Engineer: The binder covers a mostly helical surface on the phosphocarrier protein HPr from Rubripirellula.

The target is: MSTAPLKQIVTVLNPEGLHLRPADLLVRTANQFSSSILIGKNAEMVDCKSILSLITLGADQGTELKIEAEGADAAEALQCITALFESGFAAGNEPCNETGGDQPAGEGAGEGTHNQGNGTAQGQTF

The starting minibinder, 64 residues long, is: SALERLERAYRLTRKLIRGLPGDEPIEDEEENDEDLSPEDRAAKAALRAIADADYEKKKAAILS

Structure prediction before any mutation:
Amino acid sequence: MSTAPLKQIVTVLNPEGLHLRPADLLVRTANQFSSSILIGKNAEMVDCKSILSLITLGADQGTELKIEAEGADAAEALQCITALFESGFAAGNEPCNETGGDQPAGEGAGEGTHNQGNGTAQGQTF
Amino acid sequence: SALERLERAYRLTRKLIRGLPGDEPIEDEEENDEDLSPEDRAAKAALRAIADADYEKKKAAILS
Repeated sequence: MSTAPLKQIVTVLNPEGLHLRPADLLVRTANQFSSSILIGKNAEMVDCKSILSLITLGADQGTELKIEAEGADAAEALQCITALFESGFAAGNEPCNETGGDQPAGEGAGEGTHNQGNGTAQGQTF
Repeated sequence: SALERLERAYRLTRKLIRGLPGDEPIEDEEENDEDLSPEDRAAKAALRAIADADYEKKKAAILS
């Protein structure tokens, strides 16, 4: 609950860089959080929730970017955004979407996505 | 200038959106959505709306 933003360094791993598709995914992920989120390089920090700002950054593969988040969910926001960068913005990689409060009936415990690999009675038939 | 950079960013972003699901920017006249699935059309429209809103917000801030 400090007044100082949380900070994280990420690296652009995907070969196309922070282009439209990665930027779209990043913006959609950032918008899931109420925190203020800035991203940038050197002294230039821009709004991570702004698709135009992200396109303007134009970060190529290998670029290190700083992310600063401030707000009640800042730690969660950084965790999710860091995961996006670490995956290289892989298509269909949605680190926060499966839990973002829109869980289908039964919660993750009832019908179990097979991704959990959990054989407990919770994840089984019902 | 800031406005000129904003306008270029906006035009580029709109051209990239027109080219979806492809990866290249295209001009207005080249856009053909007839072969897109309903899901791809909806995704395109949603992203266009996000870009338009962001542009208007930033433009207003620069002009104020």

How do they meet?

Analyst: The target offers hydrophobic Leu20, Ile51 and Leu52, along with polar Arg21, Asp24 and Ser50. Two binder helices and the loop between them cover these. All structures and outcomes here are computed predictions, unverified by measurement.

Engineer: The first trial swaps binder Leu12 to Arg, Leu20 to Tyr and Glu27 to Asp. Leu12, in helix 1, grazes target Ile55. In the loop, Leu20 rests on target Leu20 and Arg21, and Glu27 has no steady contact. Does binding improve?

Analyst: No, predicted binding stays about the same. Tyr20 keeps only target Leu20, Arg12 still grazes Ile55, and binder Asp23 gains a backbone hydrogen bond to target His19. The start remains the incumbent, the design to beat.

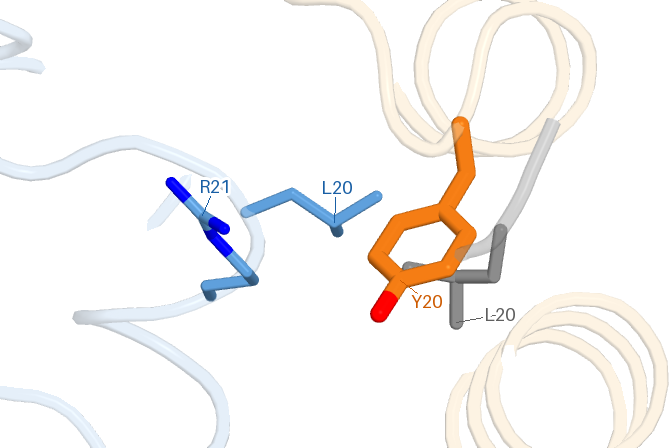
Binder Leu20 to Tyr near target Leu20 and Arg21, with the old side chain gray, the new orange and target residues blue. Each close-up shows one of several predicted models, with close polar atoms joined by dashes; the text counts only contacts that most of the models share.

Engineer: In helix 1, Ala9 brushes target Leu52 and Thr56, and Leu16 sits against target Leu20. Would Ala9 to Ile with Leu16 to Pro improve on the incumbent?

Analyst: No, a large predicted setback, with no reliable pose. Proline probably disrupts the helix, though Ile9 may contribute.

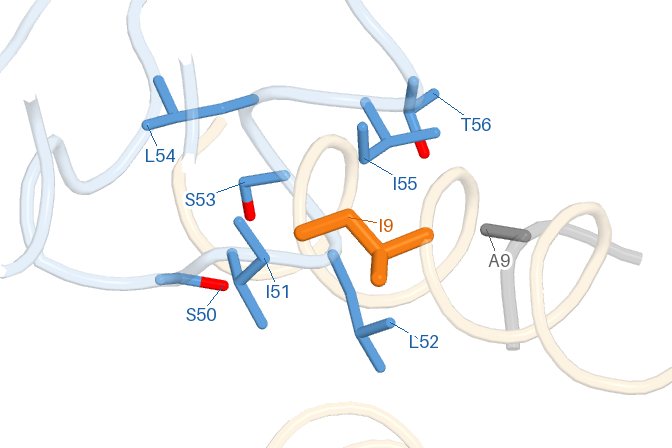
Binder Ala9 to Ile, overlaid on the earlier pose, beside target Ser50 through Thr56.

Engineer: Should I prioritize binder Leu20 to Ile alone, at that loop contact with target Leu20 and Arg21?

Analyst: No particular reason; modelled binding is about unchanged. Ile20 keeps target Leu20 but loses Arg21, and binder Lys58 loses its hydrogen bond to target Ser50. Retaining the hydrophobic contact may suffice.

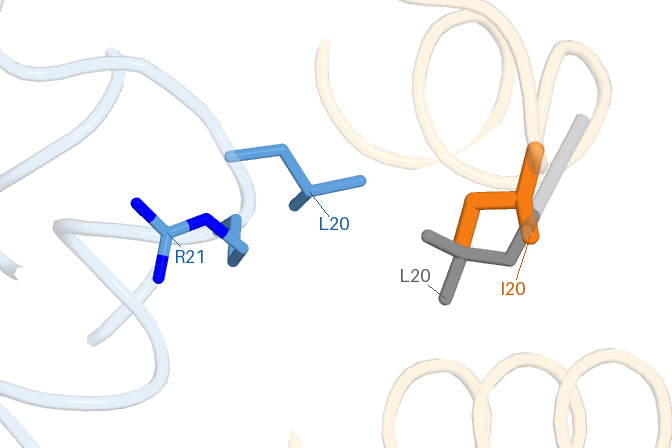
Binder Leu20 to Ile beside target Leu20 and Arg21.

Engineer: Loop Asp23 skims target His19, and Lys58 in helix 2 hydrogen-bonds to target Ser50. Should Asp23 to Trp with Lys58 to Glu be avoided?

Analyst: Yes, predicted binding drops. Trp23 lies against target Glu16 and His19, with a backbone hydrogen bond to the latter, Glu58 still bonds to Ser50, and the pose shifts. The contacts alone don't explain the loss.

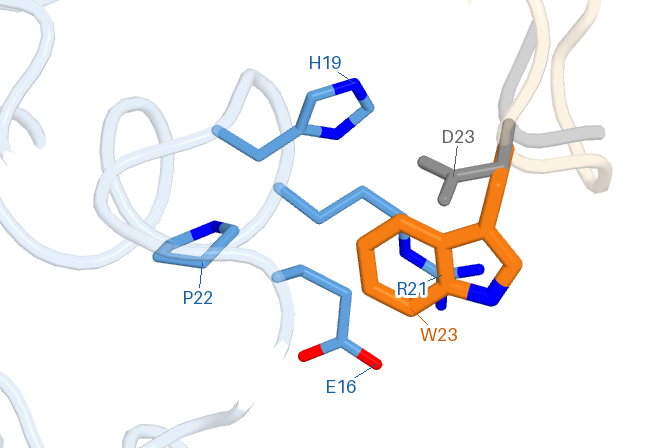
Binder Asp23 to Trp near target Glu16, His19, Arg21 and Pro22.

Engineer: Next come Leu12 to Arg, Thr13 to Asn and Leu47 to Lys. Leu12 grazes target Ile55, Thr13 meets target Leu52, and Leu47 in helix 2 covers target Leu20 and Asp24. Would this variant be preferred?

Analyst: No, the incumbent is expected to bind far better, and the variant cannot be placed confidently. Arg12 is tolerated in the first trial, so suspicion falls on the more polar side chains at 13 and 47.

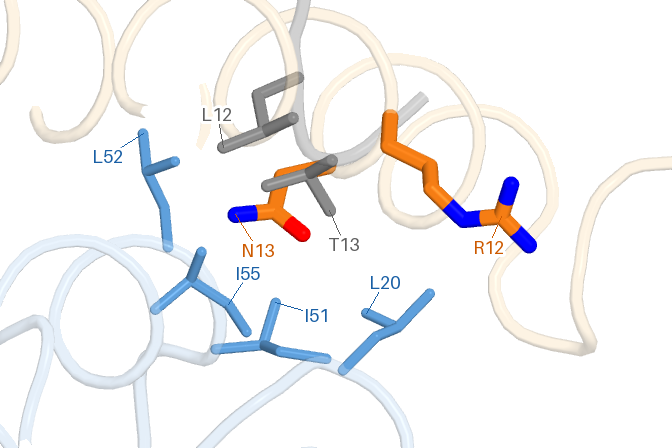
Binder Thr13 to Asn and Leu12 to Arg near target Leu20, Ile51, Leu52 and Ile55.

Engineer: Neither Arg11 in helix 1 nor Ala46 in helix 2 steadily touches the target. Does Arg11 to Lys with Ala46 to Glu strengthen binding?

Analyst: No, computed binding stays about level. Glu46 leans on target Arg28 and forms a salt bridge, perhaps only repaying the cost of shedding water.

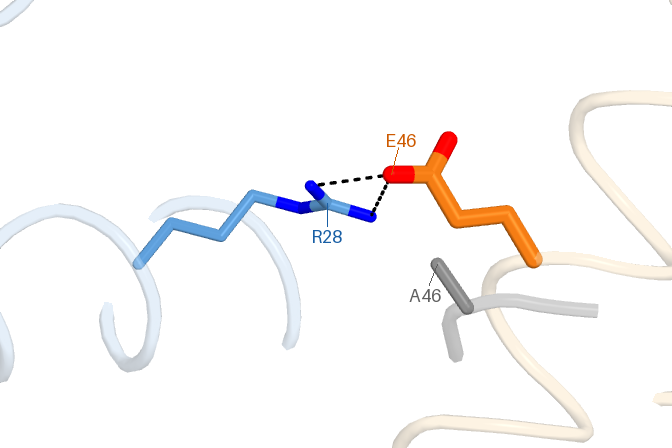
Binder Ala46 to Glu beside target Arg28.

Engineer: Would adopting Glu7 to Asp, Asp28 to Glu and Ile50 to Met help? Glu7 in helix 1 and Asp28 in the loop lack steady contacts, while Ile50 in helix 2 touches target Ile51.

Analyst: Yes, a predicted improvement, and all three swaps enter the incumbent. Met50 reaches target Val27 and Arg28 as well as Ile51, though binder Leu20 loses target Arg21. The longer, flexible methionine plausibly covers more surface, but this trial doesn't isolate it.

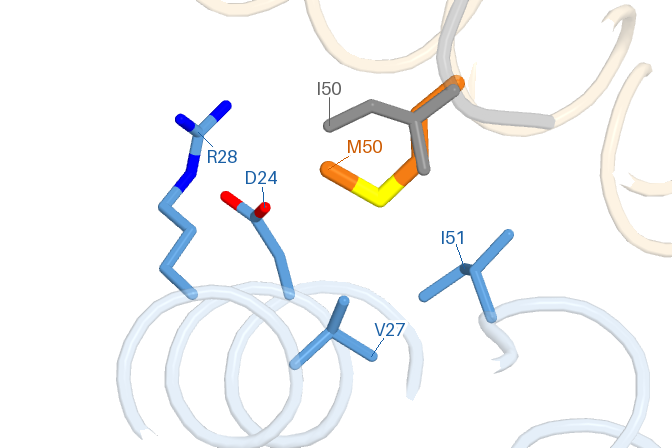
Binder Ile50 to Met among target Asp24, Val27, Arg28 and Ile51.

Engineer: Binder Leu20 now touches only target Leu20, and Ala46 just reaches target Arg28. Should I prioritize Leu20 to Phe with Ala46 to Arg?

Analyst: Yes, predicted binding rises, and both carry forward. Phe20 spans target Leu20 and Arg21. Arg46 forms a salt bridge with target Asp24 while lying against the like-charged Arg28, and binder Leu47 loses target Ile51. The broader ring, the bridge or both could account for the gain.

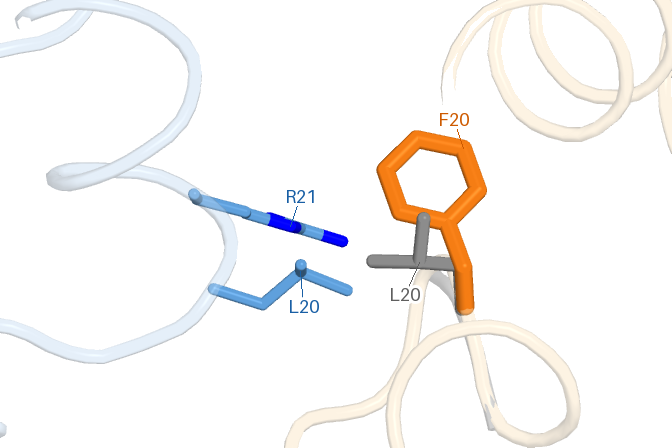
Binder Leu20 to Phe beside target Leu20 and Arg21.

Engineer: Should Thr13 to Trp, Pro21 to Tyr and Arg46 to Asn be avoided? Thr13 meets target Leu52, loop Pro21 has a backbone hydrogen bond to target Arg21, and Arg46 pairs with target Asp24.

Analyst: Yes, modelled binding drops sharply, and no dependable pose emerges. Tryptophan may be too bulky there, and asparagine cannot form the salt bridge, but the effects aren't separable.

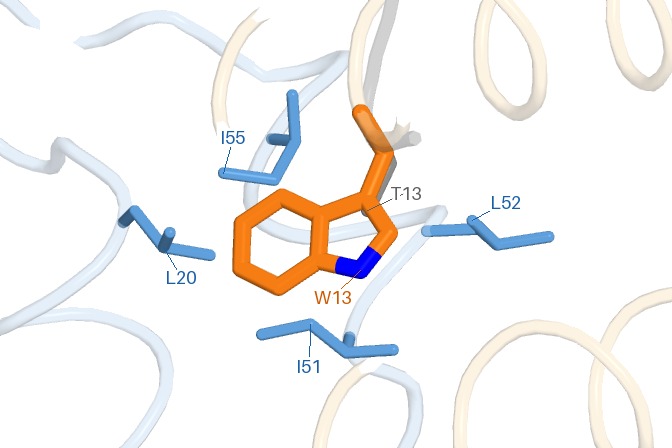
Binder Thr13 to Trp, overlaid on the earlier pose, near target Leu20, Ile51, Leu52 and Ile55.

Engineer: Arg46 touches target Asp24 and Arg28, and Leu47 covers target Leu20 and Asp24. Would Arg46 to Gln with Leu47 to His be preferred?

Analyst: No, the incumbent is predicted to bind far better. The variant's placement is uncertain, possibly because it gives up a charge pair and hydrophobic packing together.

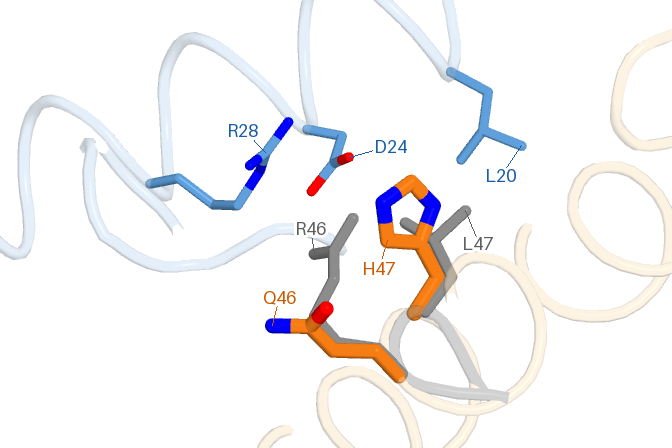
Binder Leu47 to His and Arg46 to Gln, overlaid on the earlier pose, near target Leu20, Asp24 and Arg28.

Engineer: Leu12 now rests against target Ile55. Does Leu12 to Tyr alone make a better binder?

Analyst: Yes, predicted binding goes up, and Tyr12 joins the incumbent. It keeps Ile55, while binder Asp40 gains a salt bridge with target Arg21 and Met50 reaches target Asp24. Binder Leu16 loses Ile55, and Pro21 loses its bond to Arg21. The larger ring may subtly reseat the interface.

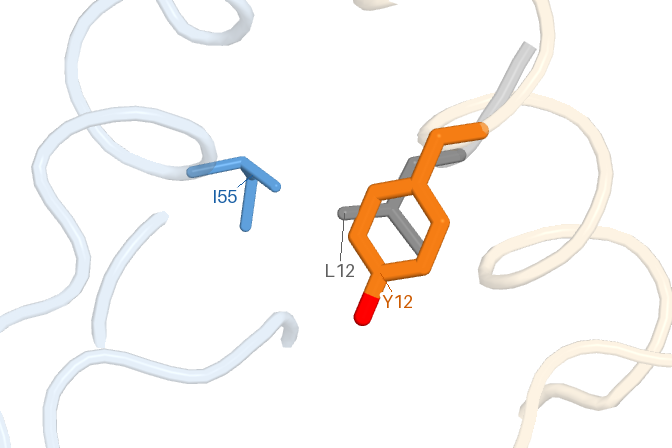
Binder Leu12 to Tyr beside target Ile55.

Engineer: Lys57 in helix 2 has no lasting target contact. Would Lys57 to Arg be an upgrade?

Analyst: No, it's a lateral change in the predictions. Binder Leu16 picks up target His19, but Arg57 keeps the same charge and finds no steady partner, which probably explains it.

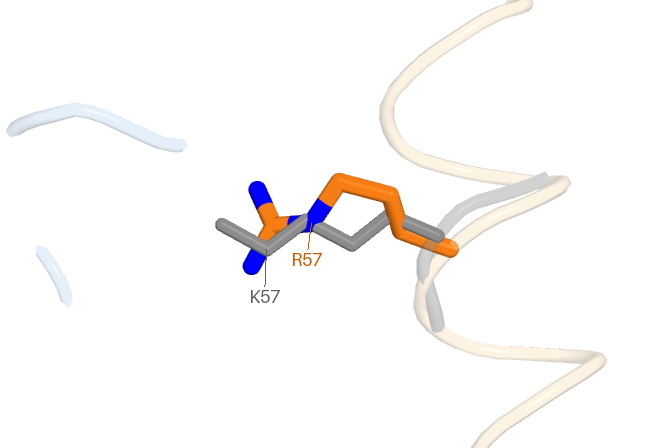
Binder Lys57 to Arg, with no target residue near enough to draw.

Engineer: Should I prioritize Arg46 to Tyr with Lys58 to Ser? The old residues bond to target Asp24 and Ser50, respectively.

Analyst: No, expected binding falls steeply. Both bonds vanish, though Tyr46 still touches target Arg28. Binder Leu16 trades target Leu20 for Ile55, and Met50 loses target Asp24. The lost salt bridge may matter more, since the Leu20 to Ile trial tolerates losing Lys58's bond.

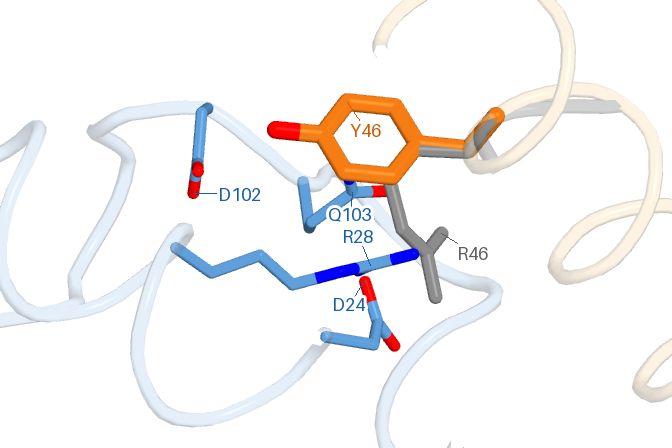
Binder Arg46 to Tyr near target Asp24, Arg28, Asp102 and Gln103, with the old binder overlaid on the new pose.

Engineer: Tyr12 contacts target Ile55, and Phe20 spans target Leu20 and Arg21. Should I avoid Tyr12 to Leu with Phe20 to Gln?

Analyst: Yes, computed binding drops greatly. Leu12 only skims Ile55, Gln20 has no steady contact, and binder Asp40 loses its bridge to Arg21. This undoes a favorable swap, and polar glutamine likely suits target Leu20 poorly.

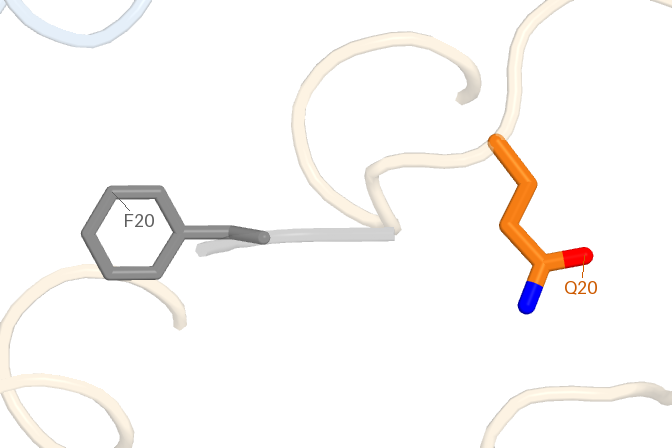
Binder Phe20 to Gln, with the old binder overlaid on the new pose and no target residue near enough to draw.

Engineer: Ala51 in helix 2 lightly touches target Ile51 and Leu52. Would Ala51 to Tyr be preferred?

Analyst: No, the incumbent binds far better in the predictions. Tyr51 presses on Leu52, but binder Asp54 loses its hydrogen bond to target Ile51's backbone, and Met50 loses target Asp24. The ring probably wedges the surfaces apart.

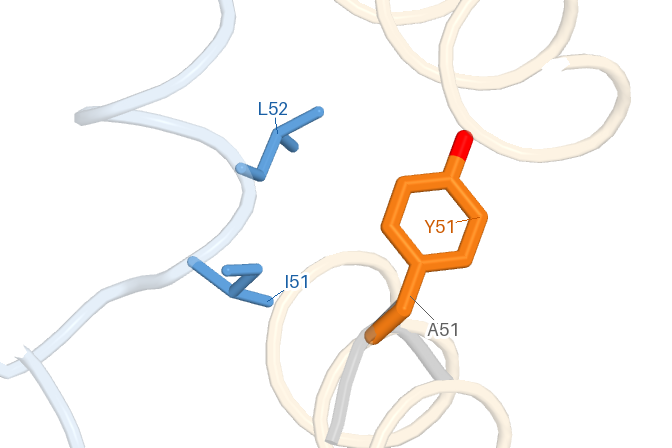
Binder Ala51 to Tyr beside target Ile51 and Leu52.

Engineer: Do Leu16 to Met, Pro21 to Tyr and Met50 to Arg improve binding? Leu16 meets target Leu20, Pro21 grazes target Arg21, and Met50 covers target Asp24, Val27 and Ile51.

Analyst: No, predicted binding is far worse. Met16 contacts target Ile55 instead, Tyr21 still grazes Arg21, and binder Asp40 loses its salt bridge. Arg50 keeps Val27 and Ile51 and pairs with Asp24, but sits near target Arg28. Repulsion and lost packing may outweigh the new bridge.

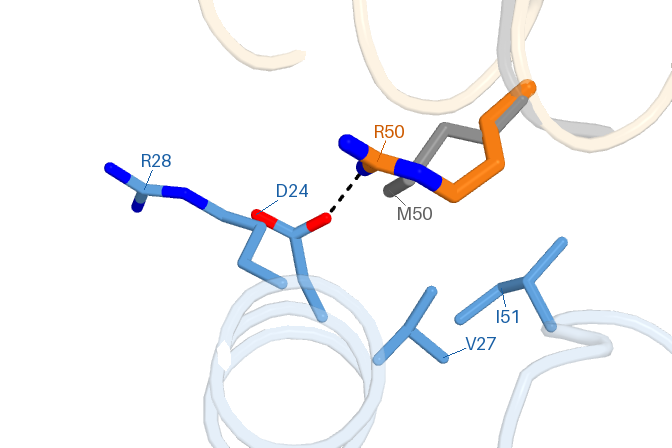
Binder Met50 to Arg among target Asp24, Val27, Arg28 and Ile51.

Engineer: Which design comes out best?

Analyst: The one carrying Glu7 to Asp, Leu12 to Tyr, Leu20 to Phe, Asp28 to Glu, Ala46 to Arg and Ile50 to Met. It is predicted to bind far better than the start, with a confidently modelled interface.

Its sequence is: SALERLDRAYRYTRKLIRGFPGDEPIEEEEENDEDLSPEDRAAKARLRAMADADYEKKKAAILS

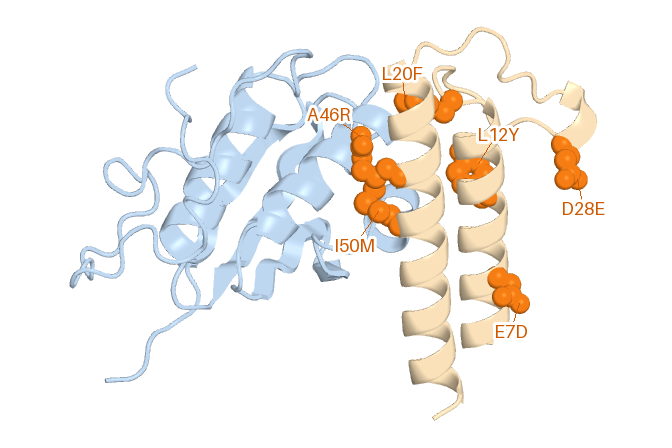
The final complex, with the target pale blue, the binder pale orange and side chains differing from the start as orange spheres.

Engineer: What does this target want from a binder?

Analyst: The predictions favor covering its hydrophobic residues: binder Tyr10 and Thr13 on target Leu52, Tyr12 on target Ile55, flexible Met50 on target Val27 and Ile51, and nonpolar Leu16, Ile17, Phe20 and Leu47 around target Leu20. Only Tyr12's benefit is isolated by a single swap.

They also favor polar partners: binder Asp40 for target Arg21, Arg46 for target Asp24, and Asp54 and Lys58 for target Ser50, with Asp54 also bonding to the backbone of target Ile51 and Leu52.

They disfavor bulk at binder position 51. Less certainly, because the swaps come in groups, they disfavor proline at 16, asparagine or tryptophan at 13, glutamine at 20, polar or charged residues at 47 and 50, and giving up Arg46.